Side-chain replacements in a minibinder against a YwqK family antitoxin

The target is a toxin-antitoxin system YwqK family antitoxin from an unclassified Reichenbachiella.

Target sequence: MSKMTFSVLLLGMGWMLIQSCKTKQVQPTEDFSFKHYQSITLDHGDSLVKFHISENPEDIETDFSKDYYWFKVDRIGHSQGQYTGKLLDGSYEVIDQKDKSLMRKGEFTEGLQSGQWIEWYPGGEVIRAAYEYAEGEKEGSFLKQNPTGSPLMKGSYSKDQLNGKVDYYQSDTLQWTIRYRMGVPQDTIQ

Starting binder sequence: MSEKEELLEQFYALSREHHEIMDEIERAMFDGDDDDDLDELEEEADAIFEEMMRVAAEINRLIEEE

This is the structural model for those sequences.
Amino acid sequence: MSKMTFSVLLLGMGWMLIQSCKTKQVQPTEDFSFKHYQSITLDHGDSLVKFHISENPEDIETDFSKDYYWFKVDRIGHSQGQYTGKLLDGSYEVIDQKDKSLMRKGEFTEGLQSGQWIEWYPGGEVIRAAYEYAEGEKEGSFLKQNPTGSPLMKGSYSKDQLNGKVDYYQSDTLQWTIRYRMGVPQDTIQ
Amino acid sequence: MSEKEELLEQFYALSREHHEIMDEIERAMFDGDDDDDLDELEEEADAIFEEMMRVAAEINRLIEEE
């Protein structure tokens, strides 16, 4: 892999008007993080659960309709519209202790599932399911596969409900496509 | 009620049930000592999906007879 060489160029001659904002083509000093995260590992015997919490979180106003995930003492809990302990915030992984493979991976933002969530079959080589979350709700593409890595379902969610085209497979072959609108089937496309 | 319409209603009921089980699995994955319970839920979800595909195949067969 070739190595890219970076050069810092001082440009912006001509006009000194961009004075303080001007001419230096250096990396600006940025505050990359003002939050501090603590990594926690729980030993569940057959698996390890690794996750993060914010060390000094501000209290948040919760949405009463959503499930919040939190850590207190020695366990992860969850509750609708409220929480105790510390909200999960950052990456989340479940690891099989026998072969060290990933069983699950995802992330939380202020106690709510966010981003991509992936679950694997034993051995960690084949994805069993993958979902996208936004603010604690399924939102975006999803995929389910059988143990050989062939699709079973592909489609999308909006606000925790099937929405758009959902493809259903059997024996590696697309069998059925259903168009959903917010959880309600509209028609079939074969 | 036609056989096709009955099978479509069955498919949609199974799809709703599958979705509910999948939601239950998502919540259960965070409960500490519930690996056995999670396996049972996943087996149930798989069984419902197989039944959905069996019903879909029968619907397709009826459509081809038209």

Every structure and binding effect described here is computed, and none is measured.

The first mutant is H19L+M52P. In the binder's first helix, H19 rests on target Y157 and hydrogen-bonds to the backbone of target D160; in its second, M52 lies against target Y168. For this pair, predicted binding is far lower than for the starting sequence, which remains the working design. The mutant cannot be placed reliably on the target. Proline probably disrupts the helix, and leucine cannot make histidine's hydrogen bond, but the two effects are not separated.

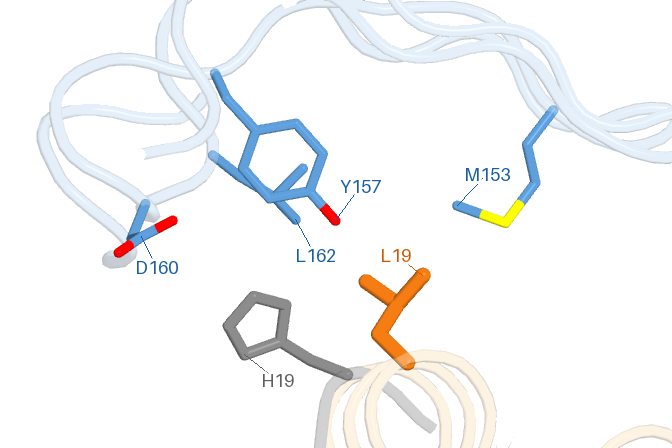
H19L beside target Y157, D160 and L162, with the old side chain gray, the new one orange and target residues blue. Here and below, any dashes link polar atoms that lie close in one sampled model; the text counts only contacts that most of the models share.

R27Y replaces a first-helix arginine that leans on target H78. Predicted affinity decreases relative to the working design. Tyrosine still lies against H78, so the contacts do not explain the loss, although arginine's charge or flexibility may matter.

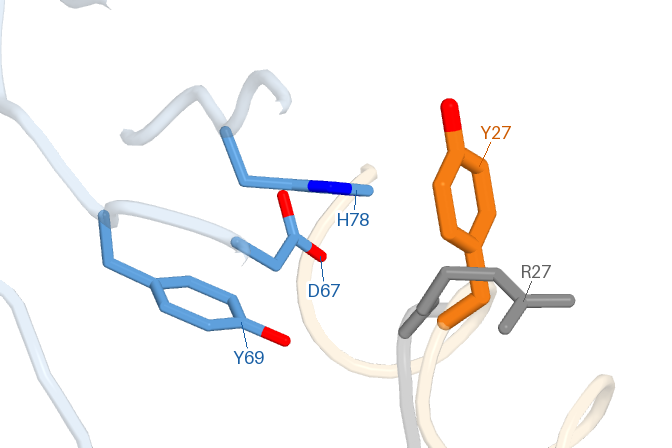
R27Y near target D67, Y69 and H78.

F11W+N60G alters both helices. Binder F11 nestles among target Y168, W176 and I178, while binder N60 hydrogen-bonds to target Q190 and the backbone of Q175. Modelled binding deteriorates sharply, and no dependable bound arrangement emerges. Tryptophan may be too bulky for the site, glycine may loosen the second helix, or both.

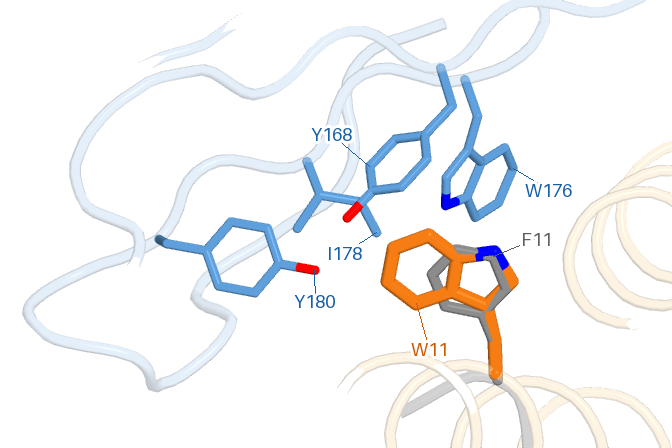
F11W laid onto the earlier design's pose, with target Y168, W176, I178 and Y180.

D39A removes a second-helix carboxylate that has no lasting contact with the target. The calculation suggests essentially unchanged binding, and the replacement is not kept. Alanine finds no regular partner either, as expected of a position outside the interface.

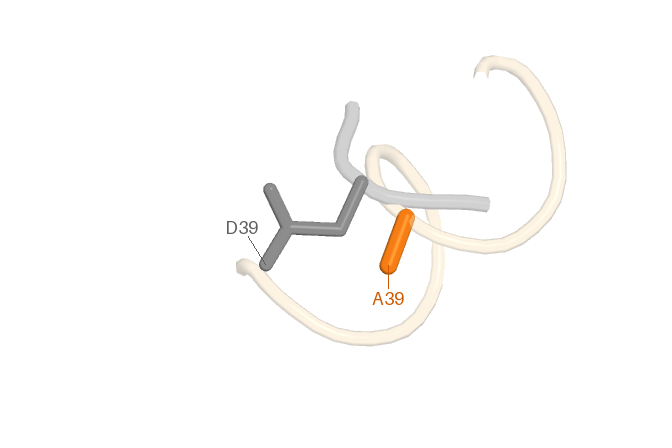
D39A, with no target residue near enough to be drawn.

M22E+F30M changes two first-helix residues. M22 only grazes target Y131 and K144, whereas F30 sits in an aromatic cluster of target Y69, Y92, F108 and W117. The predicted interaction loses strength against the working design. E22 forms a salt bridge with K144, and M30 touches the same aromatic residues. A flexible thioether may fit among rings less well than phenylalanine does, though this pair cannot assign the loss.

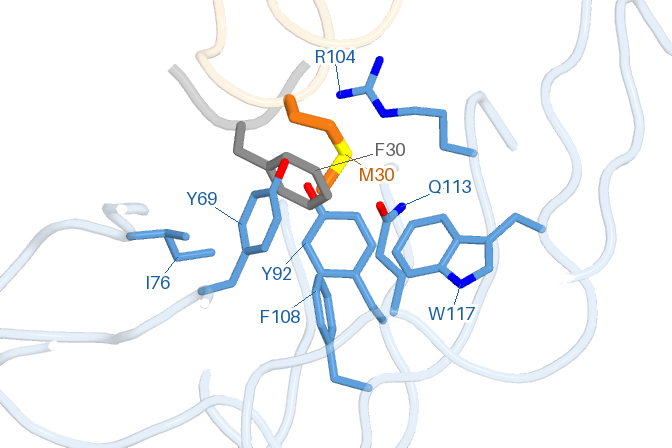
F30M among target Y69, Y92, F108 and W117.

S15K puts a long, charged side chain in place of a first-helix serine that hydrogen-bonds to target Y180. According to the prediction, this mutant binds far worse than the working design. Its position on the target is uncertain, so its contacts are unknown. Plausibly, the serine occupies a space too tight and too nonpolar for lysine.

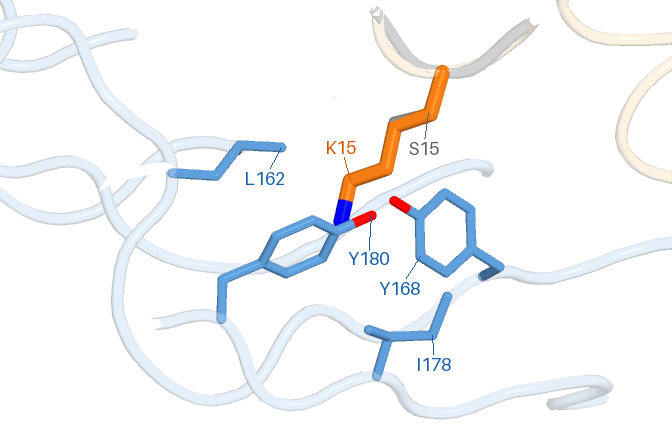
S15K laid onto the earlier design's pose, with target L162, Y168, I178 and Y180.

N60Q lengthens by one methylene the binder side chain that hydrogen-bonds to target Q190 and the Q175 backbone. For this replacement, computed binding is lower. Glutamine merely brushes target Q175, W176 and Q190, and the bond from binder S15 to target Y180 also disappears. The amide group is the same, but the longer reach apparently puts it out of register.

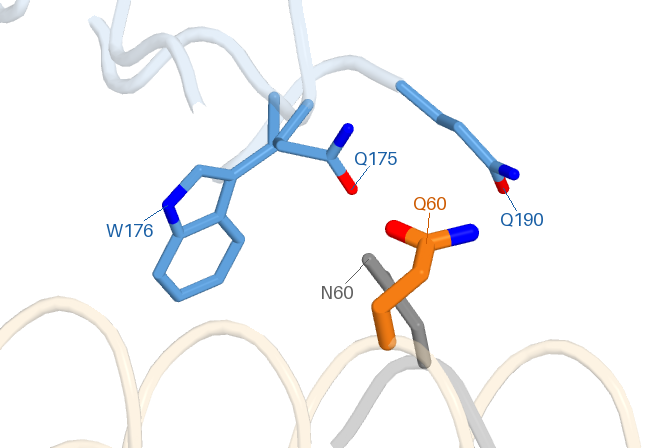
N60Q beside target Q175, W176 and Q190.

N60K exchanges the same asparagine, with its bonds to target Q175 and Q190, for lysine. Predicted affinity is roughly maintained, and the working design keeps N60. Lysine bonds to the Q175 backbone but not to Q190. Length alone therefore seems not to be the difficulty with glutamine: a flexible chain ending in a charged donor can still find the backbone.

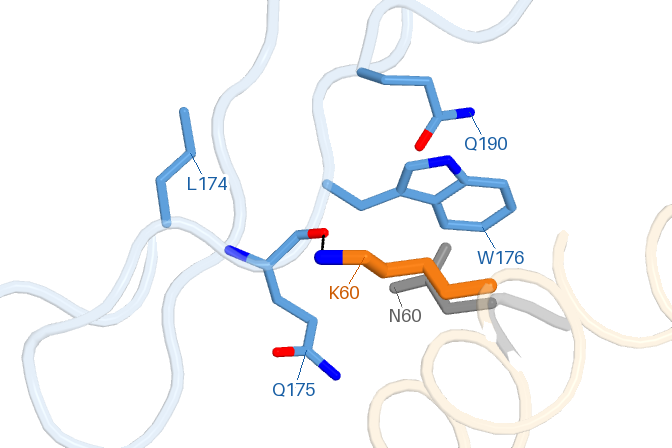
N60K beside target L174, Q175, W176 and Q190.

H19E replaces the binder histidine that contacts target Y157 and the D160 backbone. Modelled binding improves, and this mutant becomes the working design. Glutamate gives up the backbone bond, hydrogen-bonds to Y157, and lies against both Y157 and target L162. The likely advantage is that its carboxylate is a good acceptor for the tyrosine hydroxyl, while its methylenes supply nonpolar contact.

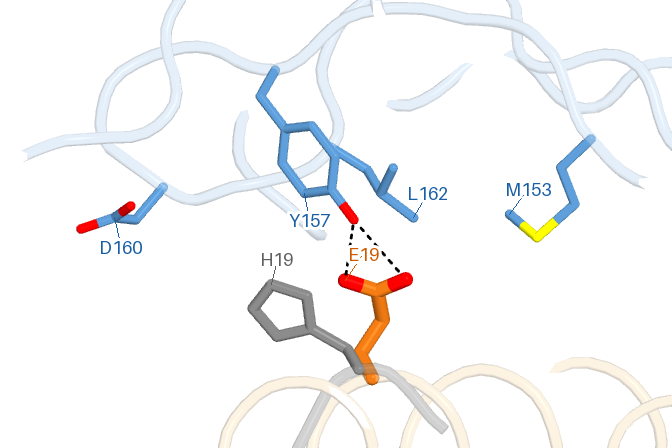
H19E with target M153, Y157, D160 and L162.

F30M+L38I pairs a replacement in the target's aromatic cluster, where binder F30 sits, with one at second-helix L38, which has no persistent target contact. The calculation suggests poorer binding. M30 touches target Y69, Y92, R104, F108 and W117, while I38 stays unengaged. Both mutants containing M30 fall behind, which points to loss of the ring, although neither tests it alone.

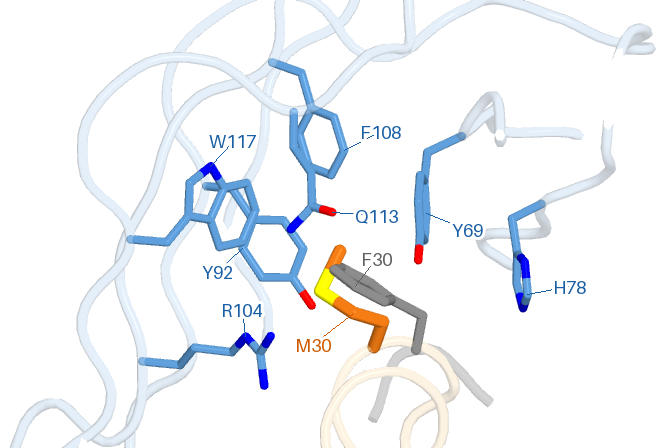
F30M with target Y69, Y92, R104, F108 and W117.

G32F adds an aromatic side chain to the loop between the binder's helices, where glycine scarcely reaches target H44. The predicted interaction gains strength, and F32 joins E19 in the working design. The new ring lies against target H44 and V49, probably burying surface that glycine leaves uncovered.

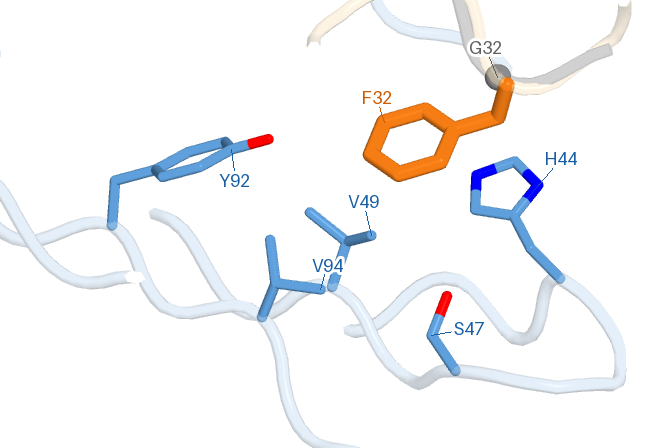
G32F near target H44, S47, V49, Y92 and V94.

F30L+F49V makes two binder rings into smaller aliphatic groups. F30 now contacts target R104 and Q113 as well as the aromatic cluster, and second-helix F49 covers target L152 and M153. The mutant is predicted to bind far worse than the working design. The binder shifts: L30 meets target I76, V49 makes only glancing contacts, and binder F11 and Y12 lose their hold on target W176, I178 and P185. New contacts, including a salt bridge from binder E19 to target K144, do not compensate. One or both rings probably set the binder's position.

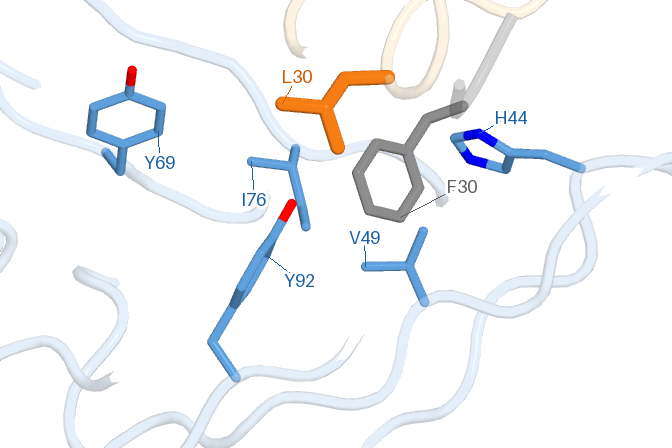
F30L with the old binder laid onto the new pose, near target Y69, I76 and Y92.

A56V enlarges a second-helix alanine that rests on target W176. For this replacement, predicted binding is about steady, and alanine stays. Valine also rests on W176, and binder M53 gains contact with target Q175. There seems to be room for the extra bulk but little reward for it.

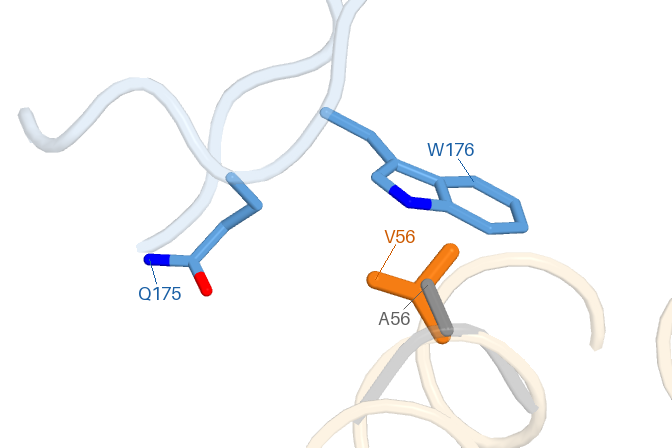
A56V beside target Q175 and W176.

M29K+N60K places a lysine in each helix. M29 lies against target R104 and E119, with a backbone hydrogen bond to R104; N60, in the present working design, only skims target Q175, W176 and Q190. Predicted affinity increases, and both replacements are carried forward. K29 forms a salt bridge with E119 while staying against the like-charged R104, and K60 lies on Q175 and bonds to its backbone.

Elsewhere, binder D23 and R27 gain salt bridges with target K138 and D67, respectively. Binder E26 loses its hydrogen bond to target Y133 but escapes the like charge of E119, which binder E42 now approaches. Better charge pairing overall is a plausible reason for the gain. The neutral result for N60K alone hints at a role for K29, but it comes from an earlier design, so the credit stays with the pair.

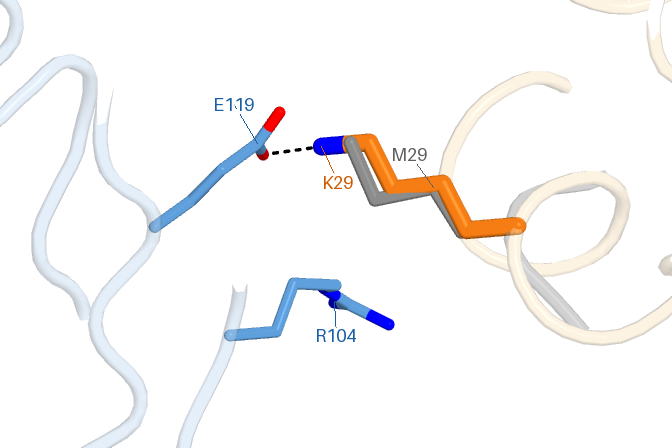
M29K beside target R104 and E119.

M22E, now on its own, replaces the binder methionine at the fringe of target Y131 and K144. Modelled binding remains comparable, and M22 is retained. The salt bridge to K144 forms again, perhaps only repaying the cost of stripping water from the charges. This result adds to the suspicion that F30M causes the loss in M22E+F30M.

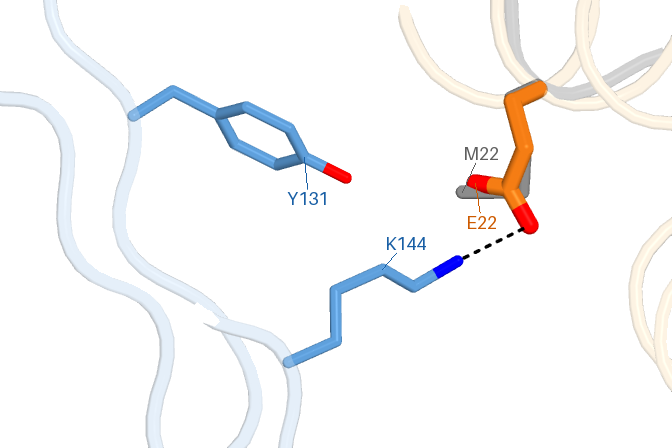
M22E beside target Y131 and K144.

F32E substitutes a carboxylate for the binder loop ring that covers target H44 and V49. The calculation suggests weaker binding. Glutamate makes only slight contact with target H44 and R75, and binder K60 no longer lies against target Q175. Since phenylalanine outperforms both glycine and glutamate, the site appears to reward a broad nonpolar surface.

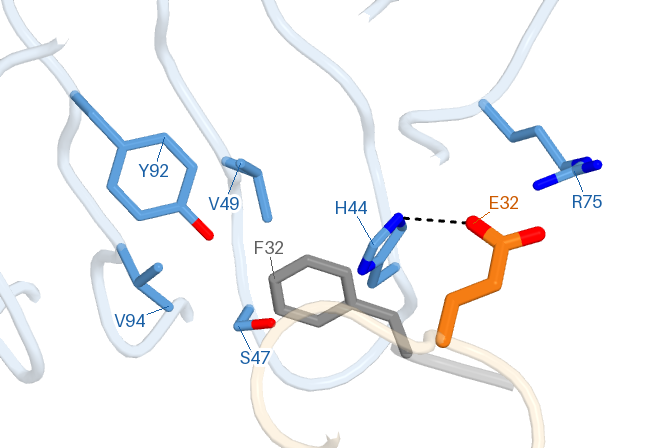
F32E near target H44, V49 and R75.

H18E changes a first-helix histidine that lightly touches target K144 and M153. The predicted interaction loses a great deal of strength against the working design. E18 forms a salt bridge with K144, but the binder sits differently on the target. The new charge may favor a competing arrangement at the expense of the established interface, though the local contacts do not explain so large a loss.

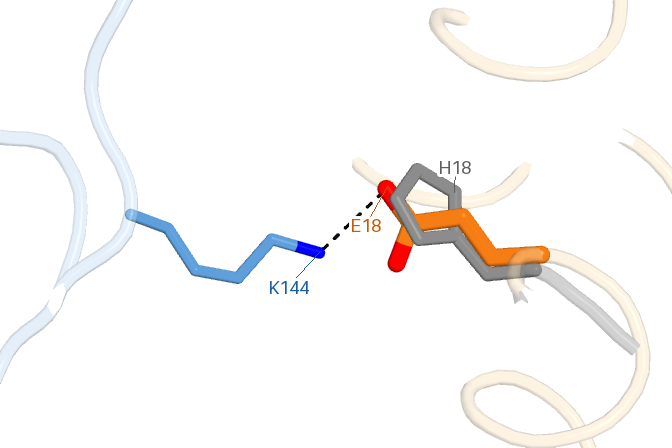
H18E with the old binder laid onto the new pose, beside target K144.

The best design overall carries H19E+M29K+G32F+N60K. It is predicted to bind far better than the starting sequence, and its interface is modelled with confidence.

Final binder sequence: MSEKEELLEQFYALSREHEEIMDEIERAKFDFDDDDDLDELEEEADAIFEEMMRVAAEIKRLIEEE

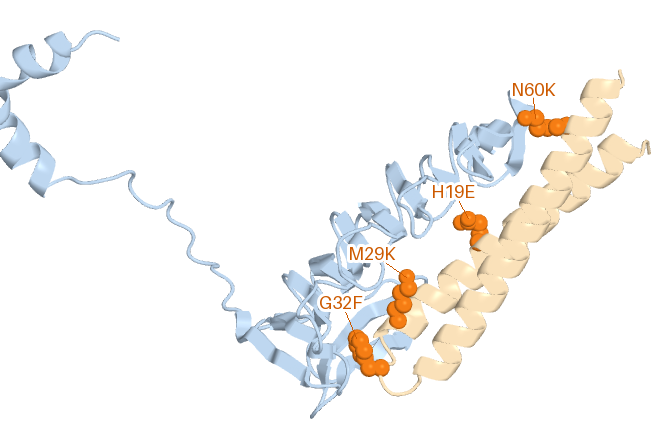
The whole final complex, with the target pale blue, the binder pale orange and side chains that differ from the start as orange spheres.

The predictions favor a binder that covers several nonpolar patches on this target. Binder F30 fills the cluster of target Y69, Y92, F108 and W117, binder F32 covers target H44 and V49, and binder F49 covers target L152 and M153. Binder F11, supported by L8, Y12, M52, M53, A56 and I59, engages the surface around target Y168, W176 and I178. Phenylalanine is the preferred residue among those tried at 11, 30, 32 and 49, although only position 32 is tested in isolation.

Around these anchors, the predictions favor polar groups of suitable reach: a small serine at 15 for target Y180, glutamate at 19 for target Y157, arginine at 27 for target D67 and H78, and lysines at 29 and 60, taken together, for target E119 and the Q175 backbone. They disfavor lysine at 15, tyrosine at 27, glutamine at 60, glutamate at 18 or 32 and, less certainly, proline or glycine within the second helix. An added salt bridge is not sufficient in itself, since no mutant that pairs with target K144 improves predicted binding.